Designing a minibinder against grapevine Protein phloem 2-like A9

The target was Protein phloem 2-like A9 from Vitis, possibly a single domain of it. Its site spanned several strands and neighboring loops, with many aromatic and lysine side chains.

Target sequence: MSSTTPHHDAEEPPQLQSKDGKLMATFNPRQLNVIWGRDPRYWKMPEKNSGGPAELLQVCWLEVSGSVPIRSAPIGTKFKITFQVSFKSDAFGWNNCPVYVMAKFGKKGKYTWTKISLRTDNSQPTNILPPDGLEIVTKEATTANVNDTIYFGLYEVWSGKWKGGLELHNAMVEQINNK

The starting binder had 76 residues and three helices: QLSIEEQIEIVFKKFLKVVEKLEKKESSSSGSEEVEEELIELFQILLNLLDDLDDDEDRSEIYESISSQRQGSSSQ

Predicted starting complex, target first:
């Protein structure tokens, strides 16, 4: 029974839009892979099509990931990755527990990453992780690695700390202007 | 003859040793980016090994196994 596993697999591709000829991909929580996401002790996934967030109740292993195919983008094409989250008043475990946003082109590509120290103050409606987005830029393809897909995720899998009270609203991958 | 599962176990143990190293470096403040690069590289290898599993149920069970080692007991 494959549906009895404790993890949530992405159910469908992201919503793809084109804005001024540039890709914009938005992932609701059910369109992301969420480790422990099917176990109600650890996550509360939103009902399909509800528009609600996924609620992180508690985990030690925080892993949320996704992928999006891209067209054969020219070398130097820039993409930005963000996660939109908020914190409930009972959020815990984030002090001195930075999280990582990581992304790459192609399965054999190398990750670009950034470390984020979280503020759990809920005076803001949402938080963007990272605040300015993780920027990745296409490079020359190799025979070992084709730039056909962006793989990305939000990770905290090594501290061993219990953490929770985070609400995951979406992830976004957008092509941005070359400056 | 190491199976993919055995390779995952080896890589995950090595990953955990690097985590330990990172925790020590953060208390001493210098050199942590080099340790973080090693950590990210090992994690990427782990992800690729998990992707190489043929059966989605096997992958999910192994994910449960390795993640539960960091997840601790059901009491917390």
């Amino acid at each position: 029974m494959s549906s009895t596993t404790p993890h949530h697999d992405a159910e469908e591709p992201p919503q793809l839009q084109s804005k001024d000829g540039k890709l914009m991909a938005t992932f609701n929580p059910r369109q992301l892979n969420v480790i422990w996401g099917r176990d109600p002790r650890y996550w509360k996934m939103p009902e399909k099509n509800s528009g609600g967030p996924a609620e992180l109740l508690q985990v030690c292993w925080l892993e949320v990931s996704g992928s999006v195919p891209i067209r054969s983008a020219p070398i130097g094409t820039k993409f930005k990755i963000t996660f939109q989250v908020s914190f409930k008043s009972d959020a815990f475990g984030w002090n001195n527990c930075p999280v990582y946003v990581m992304a790459k082109f192609g399965k054999k590509g190398k990750y670009t990453w950034t470390k984020i120290s979280l503020r759990t103050d809920n005076s803001q409606p949402t938080n963007i992780l990272p605040p300015d987005g993780l920027e990745i830029v296409t490079k020359e393809a190799t025979t070992a690695n084709v730039n056909d897909t962006i793989y990305f995720g939000l990770y905290e899998v090594w501290s061993g700390k219990w953490k929770g009270g985070l609400e995951l609203h979406n992830a976004m991958v957008e092509q941005i202007n070359n400056k | 003859q190491l199976s993919i599962e055995e390779q995952i176990e080896i890589v995950f143990k090595k990953f955990l040793k690097v985590v330990e190293k990172l925790e020590k470096k953060e208390s001493s403040s210098s050199g942590s980016e080099e340790v973080e690069e090693e950590l990210i590289e090992l994690f990427q290898i782990l992800l690729n090994l998990l992707d190489d599993l043929d059966d989605d149920e096997d992958r999910s069970e192994i994910y449960e196994s390795i993640s539960s080692q960091r997840q601790g007991s059901s009491s917390q």

All structures were modeled, so every binding effect described here is a prediction rather than a measurement. Each variant was built on, and compared with, the best design so far, called the working design. All swaps were in the binder.

1. With p.Gln44Gly and p.Asn48Glu, both in helix 2, predicted affinity increased. Gln44 had rested on target Tyr111 and hydrogen-bonded to its backbone, whereas glycine only grazed it. Asn48 had hardly reached the target, while Glu48 lay against target Lys108. An acid among lysines plausibly helped, although the swaps were not tested separately. Both entered the working design.

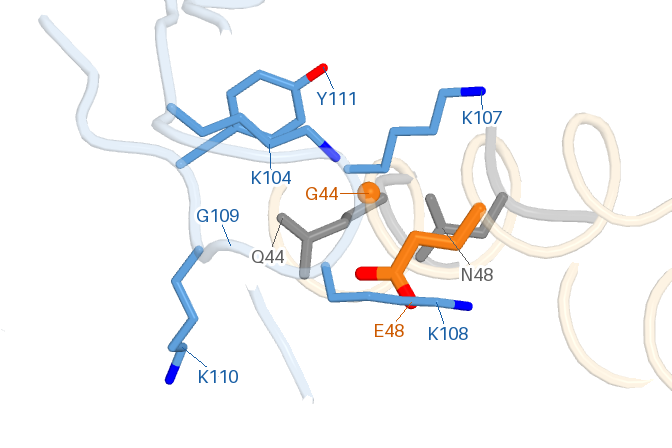
Swaps p.Asn48Glu and p.Gln44Gly near target Lys104, Lys107, Lys108 and Tyr111, with old side chains gray, new ones orange and target residues blue. These views use one predicted model apiece and draw its polar contacts as dashes; the description keeps to bonds found in a majority of the models.

2. Combining p.Glu48Asp in helix 2 with p.Gln71Leu in helix 3 was predicted to weaken binding. The shorter acid traded contact with target Lys108 for a salt bridge to Lys104. Leu71 touched target Cys60 and Trp162, but its nonpolar side chain could not reproduce glutamine's hydrogen bonds to the target backbone at Cys60 and Trp61. Either change might have been responsible, and neither was kept.

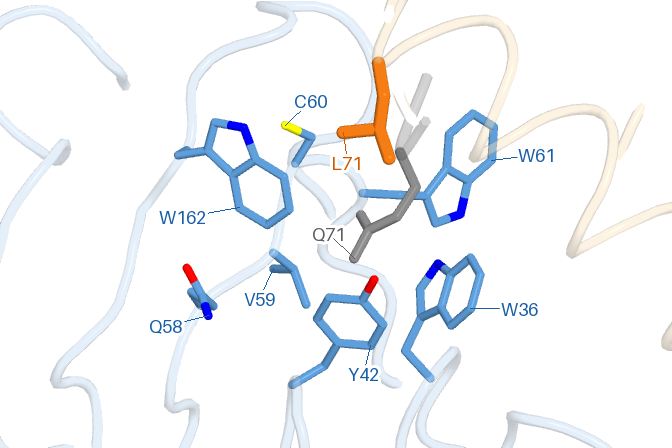
Swap p.Gln71Leu beside target Trp36, Cys60, Trp61 and Trp162.

3. For p.Phe15Tyr in helix 1 and p.Glu37Phe in helix 2, the predicted effect was negative. Tyr15 stayed on target Trp158 and added a hydrogen bond to the backbone of target Val157. Phe37 merely brushed target Trp113, to which glutamate had hydrogen-bonded. Losing that polar partner may have outweighed the new bond. The working design stood.

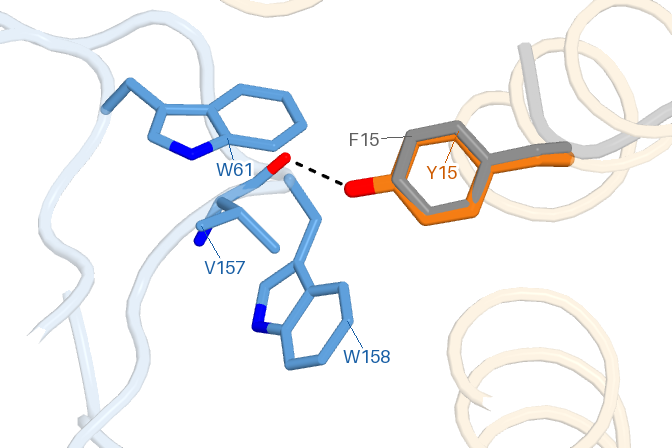
Swap p.Phe15Tyr next to target Trp61, Val157 and Trp158.

4. The swaps p.Ser32Thr in a loop, p.Glu36Leu in helix 2 and p.Arg70Ile in helix 3 were predicted to boost binding. Thr32 made no lasting contact. Leu36 still lay on target Tyr100 and Trp113, giving up glutamate's hydrogen bond to Tyr100 and salt bridge to Lys115. Ile70 lost arginine's hydrogen bond to the target backbone but packed against both Trp61 and Trp158. Nonpolar side chains suit such aromatic surfaces, a possible reason for the gain. All three were carried forward.

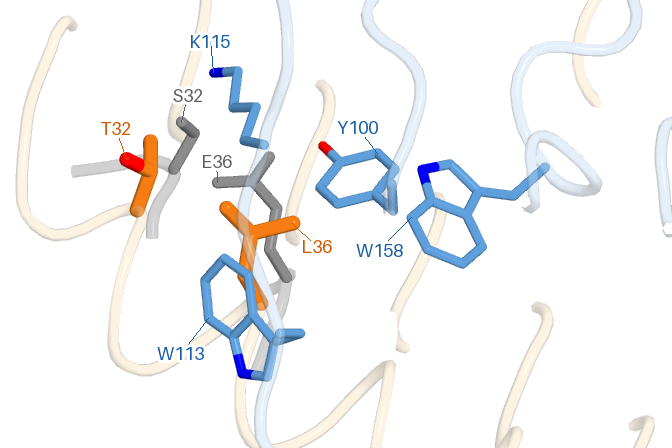
Swaps p.Glu36Leu and p.Ser32Thr with target Tyr100, Trp113 and Lys115.

5. When p.Leu47Val and p.Glu48Leu were made in helix 2, predicted affinity decreased. Leu47 had reached target Tyr111 and Tyr155, but the shorter valine held neither. Glu48 had by now formed salt bridges with target Lys104 and Lys108, whereas leucine could only lean on Lys107 and Lys108. Lost reach and lost charge were both plausible costs, and the variant was dropped.

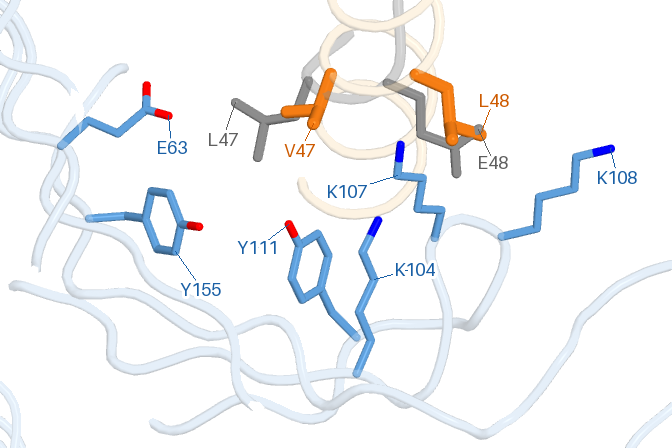
Swaps p.Glu48Leu and p.Leu47Val among target Lys104, Lys108, Tyr111 and Tyr155.

6. Together, p.Glu37Ala and p.Leu39Phe in helix 2 and p.Ile66Val in helix 3 were predicted to be strongly deleterious. The original residues had supplied polar links to target Lys110 and Trp113 (Glu37), and packing on target Trp158 (Leu39) and Trp61 (Ile66). The variant could not be placed reliably on the target, so its contacts could not explain the result. It was discarded.

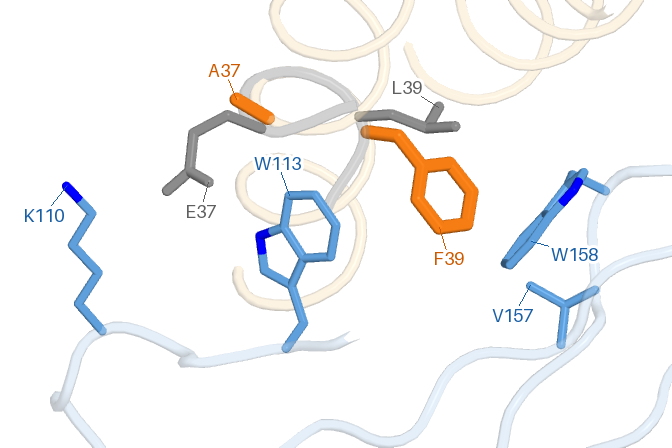
Swaps p.Leu39Phe and p.Glu37Ala with target Lys110, Trp113 and Trp158.

7. Pairing p.Glu48Gln in helix 2 with p.Gln71Phe in helix 3 was predicted to diminish binding sharply. Glutamine, similar in size to glutamate but uncharged, lost the salt bridges to target Lys104 and Lys108. Phe71 kept contact with target Cys60 but exchanged Trp162 for Trp61 and Gly160. The missing charge was a likely contributor, though the bulky ring might also have mattered. Neither swap was retained.

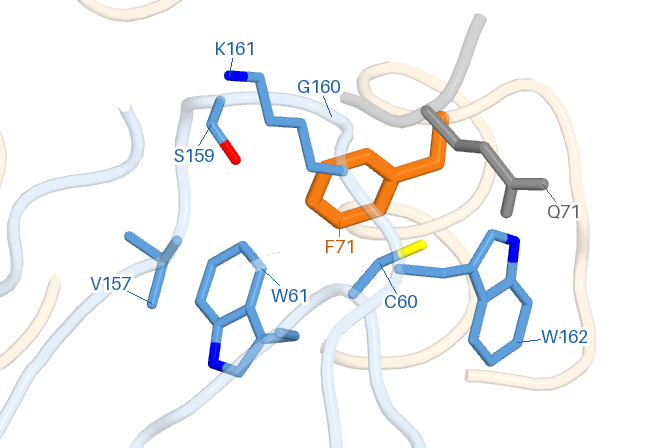
Swap p.Gln71Phe near target Cys60, Trp61, Gly160 and Trp162.

8. With p.Leu36Phe in helix 2 and p.Ser60Ala in helix 3, the predicted effect was negative. Phe36 added target Trp158 to leucine's partners, Tyr100 and Trp113, while binder position 60 moved from target Pro6 to Thr5. Elsewhere, binder Glu37 lost its hydrogen bond to target Trp113, and Glu48 its bridge to target Lys104. The larger ring may have unsettled helix 2. The working design was unchanged.

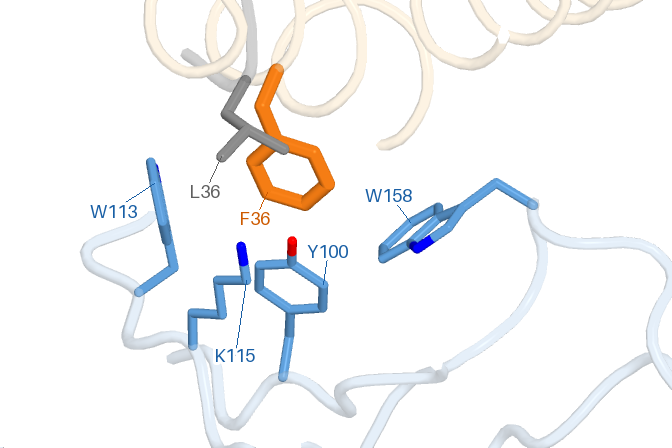
Swap p.Leu36Phe against target Tyr100, Trp113 and Trp158.

9. The combination of p.Val19Ile in helix 1, p.Leu36Glu in helix 2 and p.Ser74Ala in helix 3 was predicted to be neutral. Ile19 sat on target Trp158 as valine had. Glu36 recovered its bonds to target Tyr100 and Lys115, while Ala74 traded a hydrogen bond to the backbone of target Ser159 for contact with Gly160. This suggested that leucine at 36 was not essential to the gain in variant 4. The swaps were not adopted.

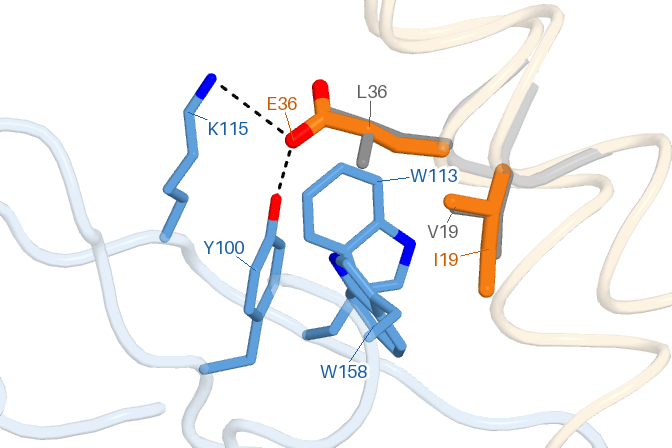
Swaps p.Leu36Glu and p.Val19Ile with target Tyr100, Lys115 and Trp158.

10. Introducing p.Glu37Gln in helix 2 with p.Tyr63Asp and p.Glu64Ala in helix 3 was predicted to weaken binding. Gln37 preserved the hydrogen bond to target Trp113 but not the bridge to Lys110. Binder Tyr63 had nestled against target His7, Ile35 and Trp61 and hydrogen-bonded to target Glu63. Aspartate, short and like-charged with that glutamate, barely reached His7. Ala64 touched target Pro6 instead of Trp36. Losing the tyrosine seemed the likeliest cost, and the variant was set aside.

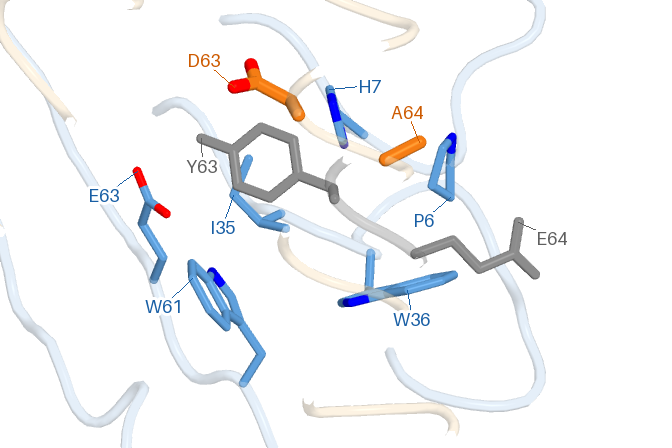
Swaps p.Tyr63Asp and p.Glu64Ala beside target His7, Ile35, Trp36, Trp61 and Glu63.

11. Predicted affinity was essentially unchanged by p.Glu33Gln in helix 2 and p.Gln71Pro in helix 3. Both residues at 33 only skimmed target Trp113. Pro71 gave up packing on target Cys60 and Trp162, but binder Ser73 met Cys60 and binder Arg59 formed a bridge to target Asp9, perhaps compensating. Gln71 thus appeared replaceable, although the working design kept it, along with Glu33.

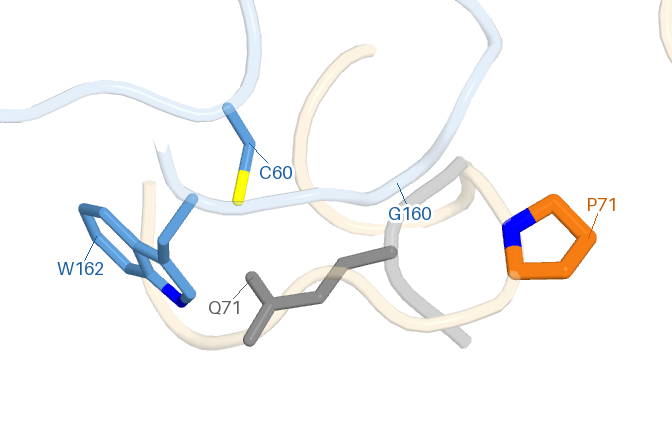
Swap p.Gln71Pro near target Cys60, Gly160 and Trp162.

12. For p.Ile40His and p.Leu46Phe in helix 2, with p.Ile70Met in helix 3, the predicted effect was strongly negative. His40 added target Tyr100 and Trp158 to isoleucine's partners, Met102 and Trp113, but put a polar ring on a largely nonpolar patch, possibly at a cost. Phe46 lost leucine's faint touch on target Trp61, and Met70 kept the same tryptophan partners as Ile70. None was carried forward.

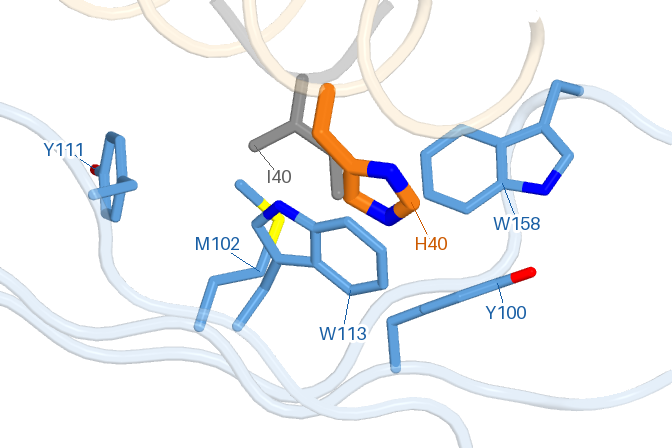
Swap p.Ile40His among target Tyr100, Met102, Trp113 and Trp158.

13. The swaps p.Ile40Met in helix 2 and p.Glu57Ile and p.Ile70Val in helix 3 were predicted to be deleterious. Met40 spread over the same residues as His40, and binder Glu37 and Glu48 again lost their links to target Trp113 and Lys104, hinting that compact isoleucine fitted better. Ile57 lost glutamate's hydrogen bond to target Thr4, and the smaller Val70 no longer reached target Trp158. The variant was rejected.

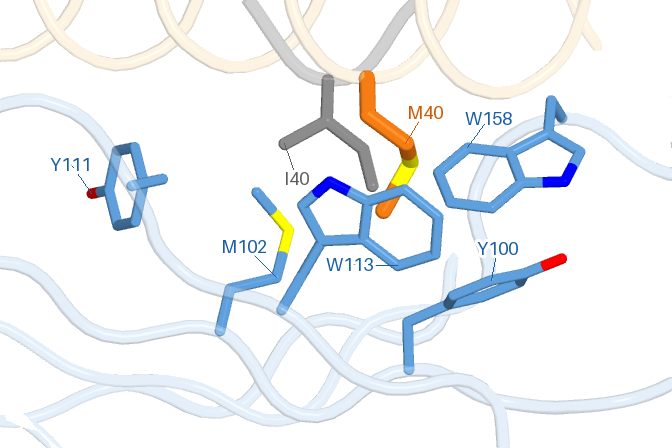
Swap p.Ile40Met with target Tyr100, Met102, Trp113 and Trp158.

14. Making p.Ile66Leu and p.Ser67Lys in helix 3 was predicted to strengthen binding. Leu66 rested on target Trp61, as isoleucine had. Ser67 had scarcely touched the target, whereas Lys67 lay along target Trp36, Cys60 and Trp61 and hydrogen-bonded to Tyr42. Lysine's long carbon chain and polar tip probably suited this aromatic surface, though its effect was not isolated. Both swaps joined the working design.

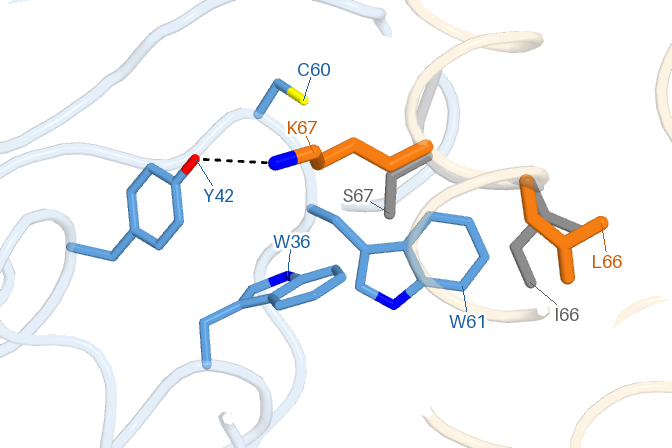
Swaps p.Ser67Lys and p.Ile66Leu against target Trp36, Tyr42, Cys60 and Trp61.

15. With p.Leu39Ala in helix 2 and p.Asp56Phe in helix 3, predicted affinity decreased steeply. Ala39 still touched target Trp158, and Phe56 lost aspartate's marginal contact with target Thr5. The binder shifted, bringing its Leu36 and Ile40 onto Trp158 and taking its Phe43 off target Met102. It may have moved to fill the space leucine left. Neither swap was kept.

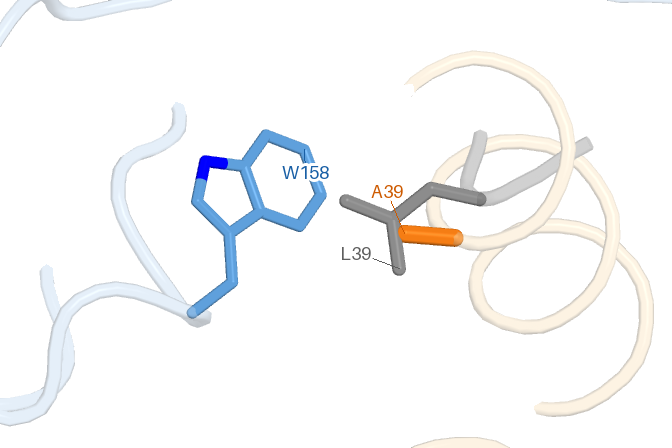
Swap p.Leu39Ala beside target Trp158.

16. The helix 2 pair p.Leu46Phe and p.Asp51Glu was predicted to diminish binding. Phe46 reached target Trp61, where leucine had made no stable contact. Glu51, despite keeping the charge, lost aspartate's salt bridge to target Lys107, suggesting that side-chain length mattered here. The working design stayed as it was.

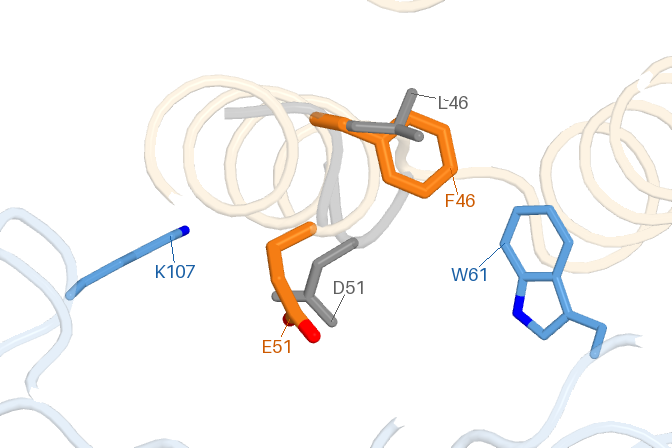
Swaps p.Asp51Glu and p.Leu46Phe with target Lys107 and Trp61.

The best design overall was variant 14, carrying p.Ser32Thr, p.Glu36Leu, p.Gln44Gly, p.Asn48Glu, p.Ile66Leu, p.Ser67Lys and p.Arg70Ile. Its interface was modeled with confidence, and it was predicted to bind far better than the starting design.

Final sequence: QLSIEEQIEIVFKKFLKVVEKLEKKESSSSGTEEVLEELIELFGILLELLDDLDDDEDRSEIYESLKSQIQGSSSQ

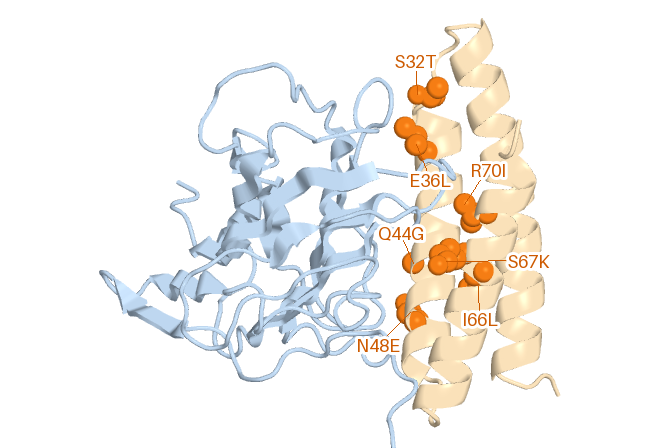
The whole final complex, with the target pale blue, the binder pale orange and side chains that differ from the start as orange spheres.

Since swaps always came in groups, the preferences at single positions remained inferences. The predictions favored a nonpolar core on the binder: Phe15, Val19 and Leu39 on target Trp158; Ile40, Phe43 and Leu47 across target Tyr100, Met102, Tyr111, Trp113 and Tyr155; and Leu66 and Ile70 on target Trp61. Binder position 36 accepted leucine or glutamate. Beside this core, they favored a long, polar-tipped Lys67 reaching target Tyr42 and an aromatic Tyr63 hydrogen-bonding to target Glu63.

At the target's lysines, the predictions favored acids of suitable length: binder Glu37 for Lys110, Glu48 for Lys104 and Lys108, and Asp51 for Lys107. They disfavored variants that neutralized or resized these acids, shortened binder residues 47, 63 or 70, replaced Leu39 or Ile40, or put phenylalanine at 36, 46 or 71, even when the new side chain touched more of the target.